# Mutating a nanobody against PqqD

Our target was pyrroloquinoline quinone biosynthesis protein PqqD, from unclassified Theionarchaea.

Target sequence: MKAKLRKGVRIRPEAFGGVVQIKDGGAFQVDPIGFDIISQIKEGIEIDHIIKNMKEKYEDSPKVEEDIHKFTQKLVEEGVIEIEKE

Starting nanobody, numbered sequentially rather than by an antibody scheme: QVQLVESGGGLVQAGGSLRLSCAASGSNVNIYLYGWYRQAPGKQRDFLAVINSGGRTWYADSVKGRFTISRDNAKNTAYLQMNSLKVEDTAVYYCAASREKYINTLYWGQGTQVTVSS

Structure prediction before any mutation:
């Protein structure tokens, strides 16, 4: 499953994580782990590979996959990302 | 809903120490992240430190080694221990909290003044 940032969405790094700005929408902060995930989506990395990367980089826990799926679903709902057809 | 109340601010001499507290209250309070930020007059609000529910911490470079964030989950309280204070640390200090991983839907306190005199 592959996702991409929707048109008009901007992300910028900050000292702690980053900020996501949606065109004609809100802006919200993400923590450093959330920012890493969104940055990988921006680079075109598939969600399954992102999960593997995050397990290796931060925490090898079965909860990581569930949390990342919940996070990406929320990003879709908020208009940050869209899921591409397989 | 979550309410945050900061305490422990005040006047302190340069080189001194101060401990800030942030008490969270409300129904079913389950805080994933606590954070501390500060804002000096005419400046943007600056990130200082964050601690997640697992105890992992992140610090701004300007305070690393001098400030320590901690939390007591039984009391729903976060702390900021500030050592080796400088006049430049004078600001209003704000507590923030988030209940979710990755997205910071932040609740903010009203702030507490810290004044460092030389």
């Amino acid at each position: 499953m592959k996702a991409k940032l929707r048109k008009g969405v901007r992300i910028r790094p900050e000292a702690f994580g980053g900020v996501v700005q949606i065109k004609d929408g809100g802006a919200f902060q993400v923590d450093p782990i959330g920012f890493d995930i969104i940055s990988q989506i921006k680079e075109g990395i598939e969600i399954d590979h992102i999960i593997k990367n995050m397990k290796e980089k931060y925490e090898d826990s079965p909860k990581v996959e569930e949390d990342i799926h919940k996070f990406t679903q929320k990003l879709v709902e908020e208009g940050v990302i869209e899921i591409e057809k397989e | 809903q979550v309410q945050l109340v900061e305490s422990g601010g005040g006047l302190v001499q340069a080189g001194g120490s101060l401990r800030l507290s942030c008490a969270a209250s409300g129904s079913n309070v389950n805080i994933y992240l606590y954070g501390w930020y500060r804002q000096a007059p005419g400046k943007q609000r600056d990130f200082l430190a964050v601690i997640n529910s697992g105890g992992r911490t992140w610090y701004a470079d300007s305070v690393k080694g001098r400030f320590t964030i901690s939390r007591d989950n039984a009391k729903n309280t976060a702390y900021l221990q500030m050592n080796s204070l400088k006049v430049e640390d004078t600001a209003v200090y704000y507590c923030a909290a988030s209940r979710e991983k990755y997205i910071n839907t932040l609740y903010w306190g009203q702030g507490t003044q810290v004044t460092v005199s030389s």

Every structure and binding outcome here was predicted by computation, not measured.

## Round 1: R56I+N104L

Honestly, the R56I+N104L mutant looked like a large improvement in predicted binding over the starting design. Take the binder's position 104 first, in CDR3. The asparagine had packed against the target's Q29 and V30, with a backbone hydrogen bond to Q29. Leucine kept all of that and also reached the target's F16 and D31. The binder's L33 came to rest against F16 as well.

At position 56, in CDR2, neither arginine nor isoleucine held a steady contact. It was tempting to credit the leucine, since a nonpolar side chain suits an aromatic neighbor, but the mutations arrived together and could not be separated. Both were carried forward into our reference, the best design so far.

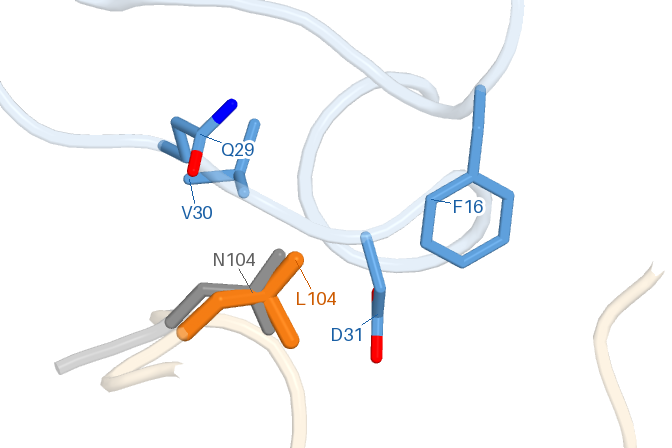
N104L beside the target's F16, Q29, V30 and D31, with the old side chain in gray, the new one in orange and target residues in blue. These views use one predicted model apiece and draw its polar contacts as dashes; only those that persist from model to model count as bonds in the text.

## Round 2: Y102F+L106Q

Incorporating Y102F+L106Q was predicted to reduce affinity sharply, so the reference stayed. Both positions lie in CDR3. The binder's Y102 had hydrogen-bonded to the target's D31 through the backbone and lain against I33, G34, I37, D67 and F71, all on the target's helices. The binder's L106 had only grazed Q29.

The mutant could not be placed on the target with confidence, leaving no new contacts to inspect. Perhaps the tyrosine's hydroxyl mattered, or perhaps L106 supported the loop. This pair could not tell us which.

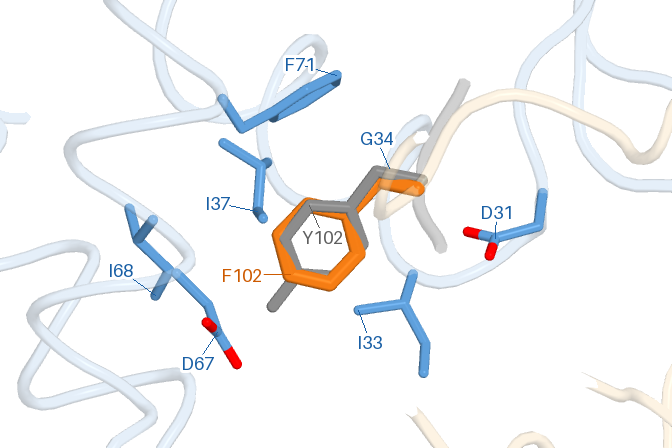
Y102F with the target's D31, I33, G34, I37, D67, I68 and F71.

## Round 3: W58F

When W58F was applied, modelled binding to the target weakened greatly. In the reference, this CDR2 tryptophan covered the target's F16, P32 and I33, a nonpolar patch where a loop lies beside the start of a helix. With phenylalanine, no reliable pose emerged. Notice that the side chain was still aromatic, so the likely lesson was that the patch needed the broader face of the indole. We kept tryptophan.

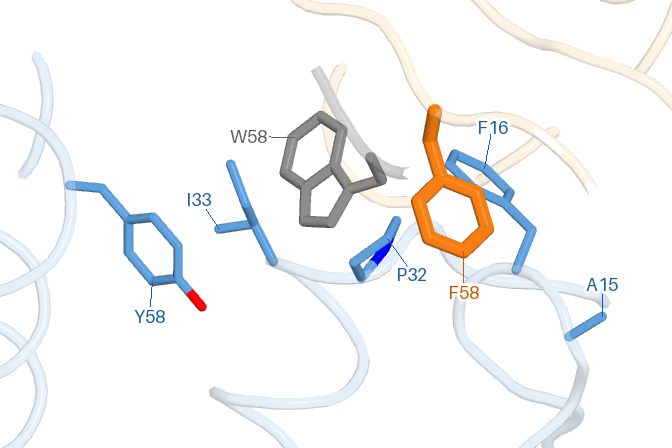
W58F with the target's A15, F16, P32, I33 and Y58.

## Round 4: Y102L

Carrying Y102L, the binder was predicted to bind far worse than the reference. This time the CDR3 tyrosine changed alone, and that was enough to leave the binding mode uncertain. Leucine is hydrophobic, but it is shorter and has neither ring nor hydroxyl. Presumably it could not fill the space that tyrosine had occupied among the target's I33, G34, I37, D67 and F71. The reference stood.

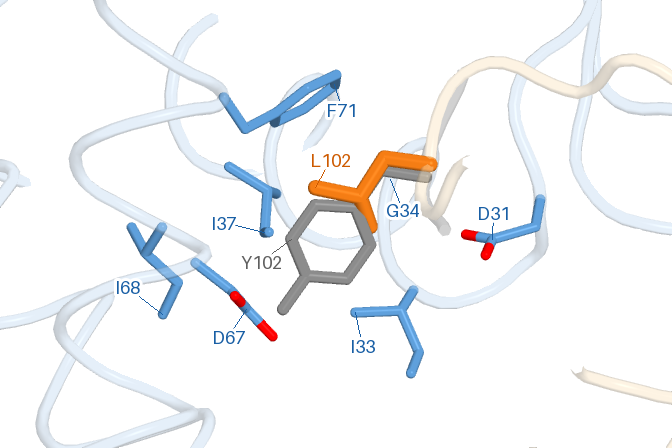
Y102L among the target's D31, I33, G34, I37, D67, I68 and F71.

## Round 5: S53D

The effect of S53D on predicted binding was strongly positive, and the mutant became the reference. Yet neither serine nor aspartate at this CDR2 position touched the target consistently, and elsewhere the binder's L33 lost its contact with the target's F16. The contacts did not explain the gain. A change in loop shape or overall charge was conceivable, but that was only a guess.

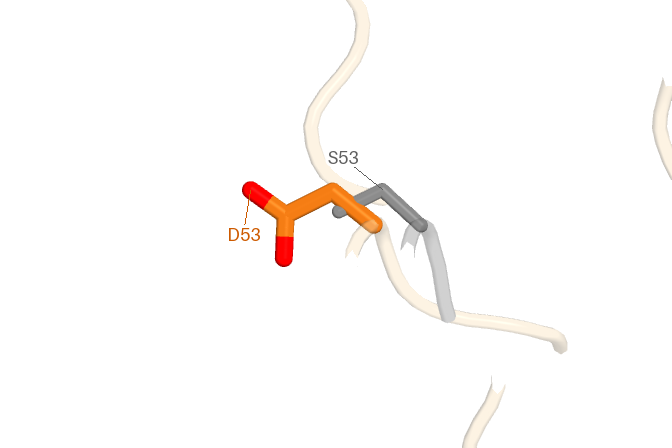
S53D, with no target residue near enough to be drawn.

## Round 6: V50L

There was reason to expect that V50L made binding to the target stronger, by a clear though more moderate margin. Valine at this CDR2 position had touched the target's F16. Leucine, a carbon longer, kept F16 and extended to P32, so the extra reach probably helped it fit against this patch. We carried it forward, and the reference now held R56I+N104L+S53D+V50L.

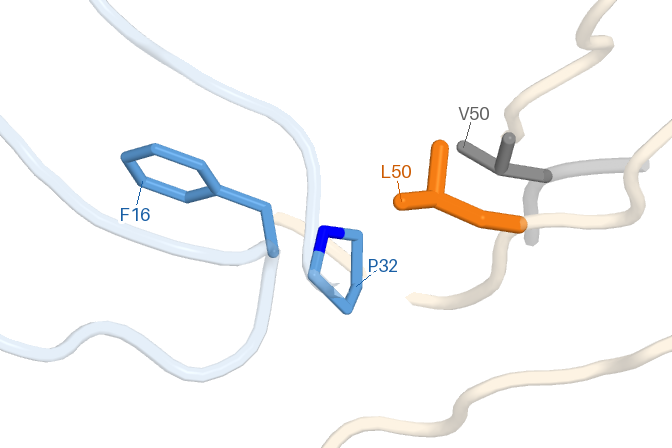
V50L next to the target's F16 and P32.

## Round 7: L33D

Honestly, the L33D mutant looked like a big step backward in the predictions. The binder's L33, in CDR1, had merely brushed the target's D31. With aspartate there, the whole pose shifted, and the new carboxylate ended up near the target's D67, which is also negative.

The shifted binder did find new contacts: its F47 met the target's P32, its N52 hydrogen-bonded to D67, and its D53 formed a salt bridge with K63. But F47 left the target's A15, and L50 left both F16 and P32. A plausible reading was that an acid sat poorly on a surface already carrying D31 and D67. The reference was unchanged.

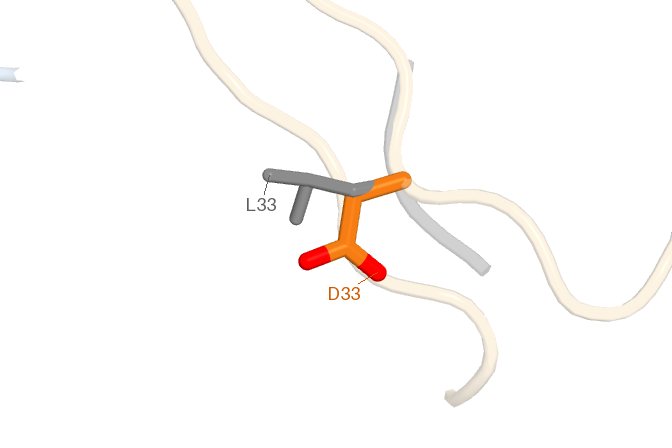
L33D, with the old binder laid onto the new pose and no target residue close enough to be drawn.

## Round 8: Y102R+L104Y

Incorporating Y102R+L104Y cut predicted affinity steeply, and neither mutation was kept. On paper, the new CDR3 contacts were attractive. The binder's R102 retained the backbone bonds to the target's D31 and formed salt bridges with D31 and D67. Its Y104 kept the backbone bond to Q29 and added hydrogen bonds to Q29 and to the backbone of F16.

Now consider what went missing. Arginine still packed against the target's I33 and F71, but not G34, I37, D67 or I68. Position 104 no longer packed against F16, and the binder's K101 stopped packing against D67. The added polar bonds apparently did not repay the lost fit, though we could not divide the blame between the mutations.

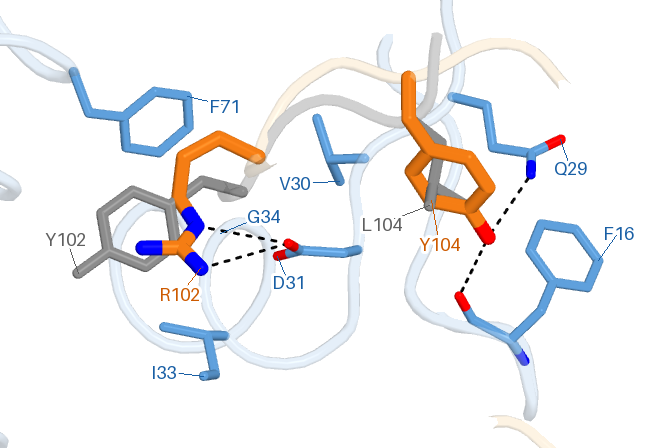
Y102R+L104Y with the target's F16, Q29, V30, D31, I33, G34 and F71.

## Round 9: Y102K+I103L

When Y102K+I103L was applied, the computed association with the target became much weaker, and we stayed with the reference. There, the binder's I103 lay against the target's F28, F71 and K74, bridging a strand and a helix, while Y102 filled the neighboring site. The double mutant had no dependable pose. Lysine was the natural suspect, since it put a flexible, charged chain where a ring had been, but this round alone could not show that.

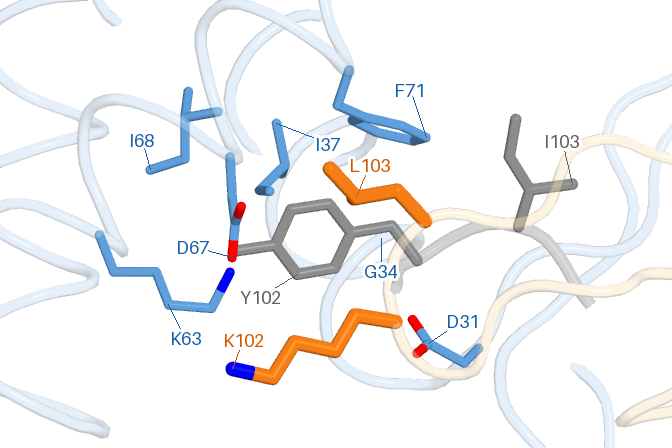
Y102K+I103L with the target's D31, G34, I37, K63, D67, I68 and F71.

## Round 10: I103L

Carrying I103L alone, the binder was expected to bind about as well as the reference. Leucine met the same target residues as isoleucine: F28, F71 and K74. Around it, the binder's Y32 and L33 gained contacts with the target's D31, while its L50 lost P32 and its Y102 gave up a backbone hydrogen bond to D31.

So this site seemed to accept either branched hydrophobic side chain, which pointed to Y102K as the main trouble in the previous round. With nothing gained, isoleucine stayed.

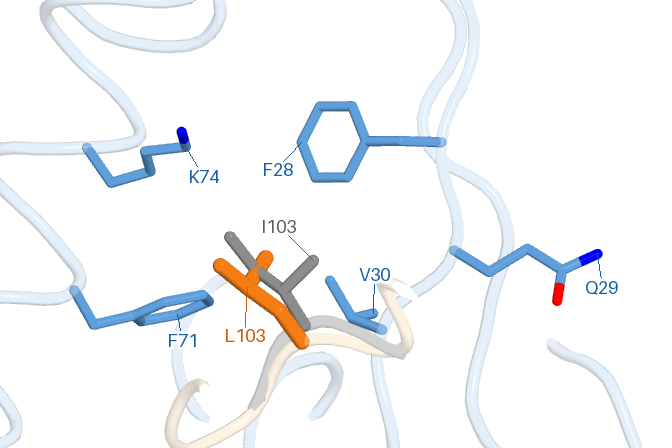
I103L beside the target's F28, Q29, V30, F71 and K74.

## Round 11: Y102E

The effect of Y102E on modelled binding was severely negative, and the mutation was dropped. No convincing placement was found, so we could only reason from the tyrosine's surroundings. Glutamate would have removed the ring from the target's I33, I37, I68 and F71, and brought a negative charge toward D31 and D67. Poor packing and repulsion could both have contributed.

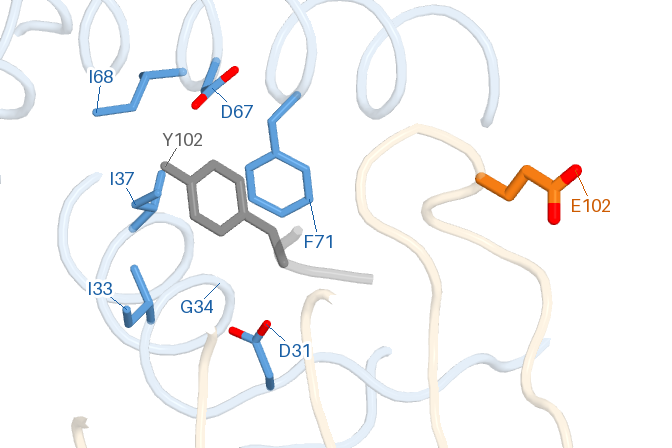
Y102E, laid onto the reference pose, with the target's D31, I33, G34, I37, D67, I68 and F71.

## Round 12: Y102T

There was reason to expect that Y102T made binding to the target far weaker, so tyrosine remained. Here we did have a pose to examine. Threonine preserved the backbone hydrogen bonds to the target's D31 and still touched G34 and F71, but it lost I33, I37, D67 and I68. That suggested the backbone bonds were not sufficient without a side chain to fill the site.

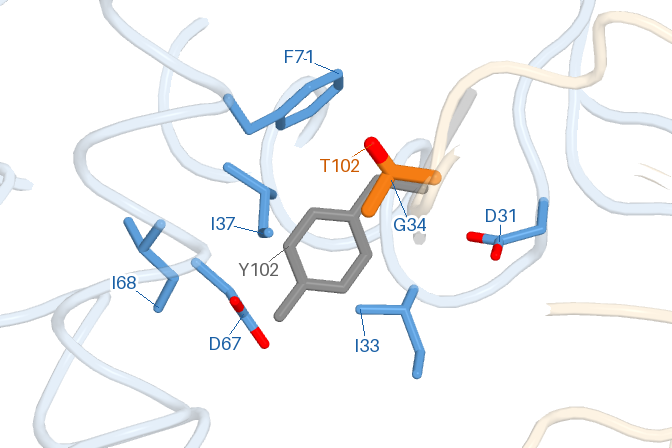
Y102T with the target's D31, I33, G34, I37, D67, I68 and F71.

## Round 13: L33H

Honestly, the L33H mutant looked like a wash for predicted affinity. Where the CDR1 leucine had scarcely met the target's D31, histidine packed against it and formed a hydrogen bond. Salt bridges also appeared from the binder's E100 to the target's K74, and from its K101 to the target's E59.

Against that, the binder's L50 lost F16 and P32, and its I56 lost a contact it had by then acquired with the target's Y58. These changes may have cancelled out. We kept leucine, but learned that position 33 could take a polar residue, which made charge a likelier explanation for the aspartate result.

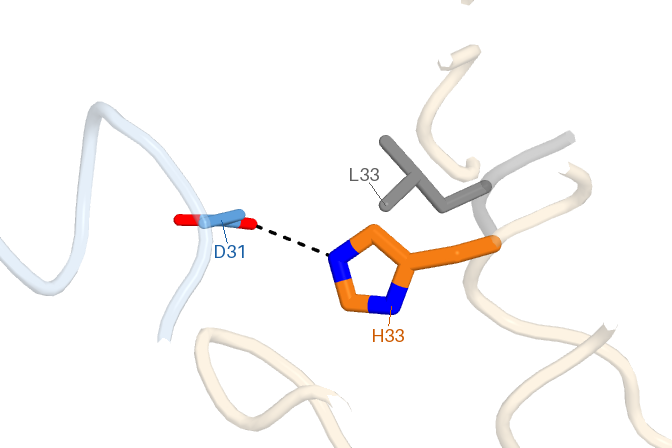
L33H next to the target's D31.

## Round 14: Y102V

Incorporating Y102V lowered the computed affinity substantially, and the reference held. Valine kept the backbone bonds to the target's D31 and packed against V30, G34 and F71. Like threonine, which has a similar shape, it no longer reached I33, I37, D67 or I68. Since the polar and nonpolar versions both fared badly, size and shape seemed to be what they lacked.

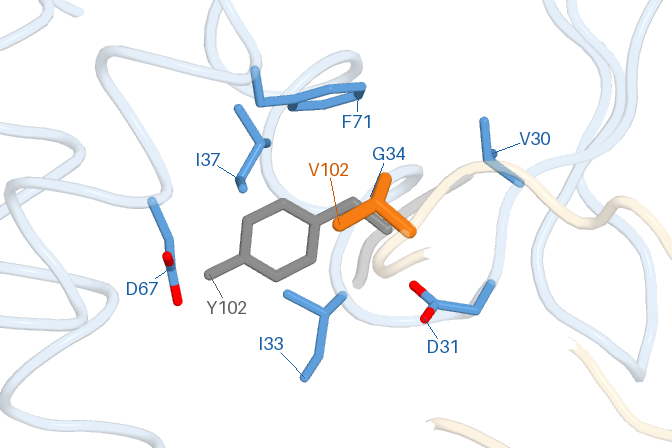
Y102V with the target's V30, D31, I33, G34, I37, D67 and F71.

## Round 15: Y32L

When Y32L was applied, predicted binding persisted essentially unchanged. This CDR1 tyrosine had only skimmed the target's D31 and I33, and leucine made no lasting contact. Elsewhere, the binder's E100 gained a salt bridge with the target's K74, and its K101 moved away from the like-charged K63. Its L50 lost P32, and its Y102 lost a backbone bond to D31. Position 32 appeared to be peripheral, and the mutation was not adopted.

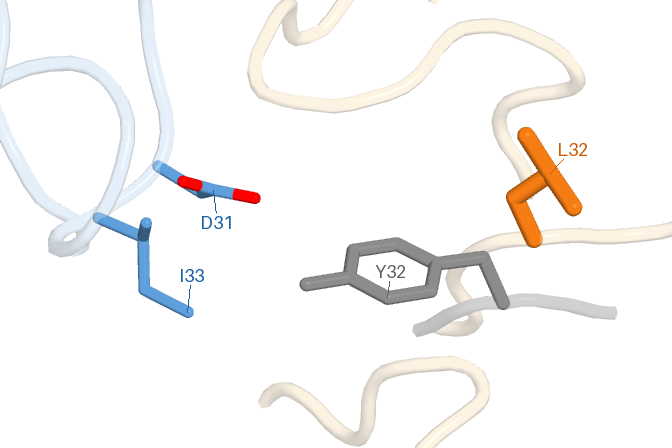
Y32L near the target's D31 and I33.

## Round 16: L50Q

Carrying L50Q, the binder was modelled to bind much like the reference, which we kept. Glutamine at this CDR2 position gave up leucine's contact with the target's P32, but still packed against F16 and added a hydrogen bond to its backbone. That bond may have made up the difference. Both residues are longer than the original valine, so reach may have mattered more here than hydrophobicity.

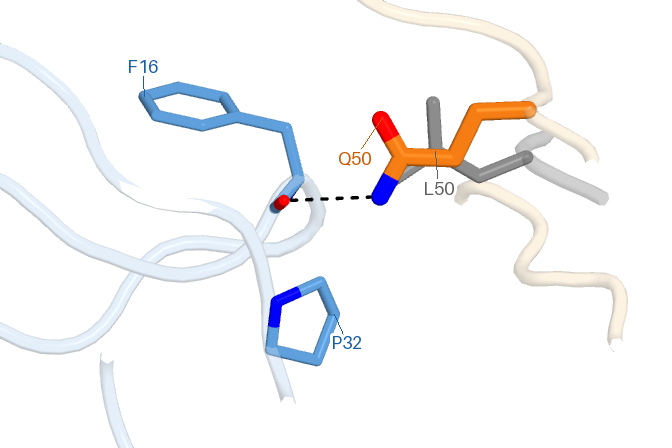
L50Q beside the target's F16 and P32.

## The final design and what the target wants

The best design overall was the reference from round 6, carrying V50L+S53D+R56I+N104L. It was predicted to bind far better than the start, with a confidently modelled interface.

Final sequence: QVQLVESGGGLVQAGGSLRLSCAASGSNVNIYLYGWYRQAPGKQRDFLALINDGGITWYADSVKGRFTISRDNAKNTAYLQMNSLKVEDTAVYYCAASREKYILTLYWGQGTQVTVSS

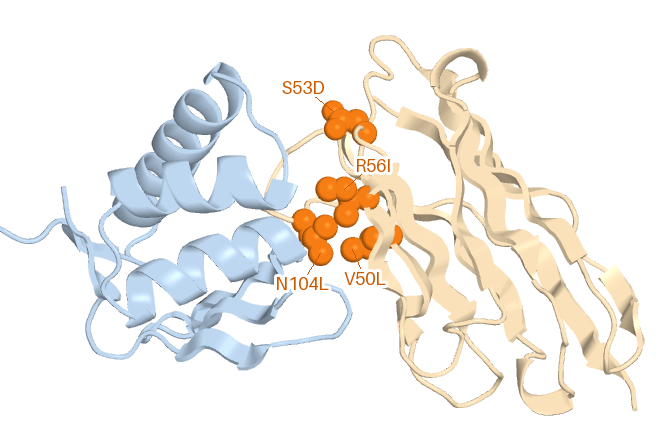
The whole final complex, with the target in pale blue, the binder in pale orange and the side chains that differ from the start as orange spheres.

So what did the predictions favor? Above all, they favored tyrosine at the binder's position 102, with its backbone bonded to the target's D31 and its side chain among I33, G34, I37, D67, I68 and F71. Every design that replaced it did far worse, although phenylalanine, arginine and lysine were tried only alongside other mutations. Next to it, position 103 took isoleucine or leucine against the target's F28, F71 and K74. Leucine at 104, adopted together with R56I, covered F16 and the stretch from Q29 to D31, with a backbone bond to Q29. The binder's K101 formed a salt bridge with D67 but was never varied.

Around the target's F16, P32 and I33, the predictions favored tryptophan at the binder's position 58 and a side chain with some reach, leucine or glutamine, at 50. The binder's framework F47 rested on A15 and F16, and its I56 on the target's Y58. Aspartate at binder position 53 was strongly favored, for reasons the contacts did not reveal. CDR1 was more forgiving, accepting leucine at 32 and histidine at 33.

The predictions argued against shrinking the binder's Y102 or W58, against acids at 33 or 102 near the target's D31 and D67, and against giving up close CDR3 packing for extra salt bridges and hydrogen bonds.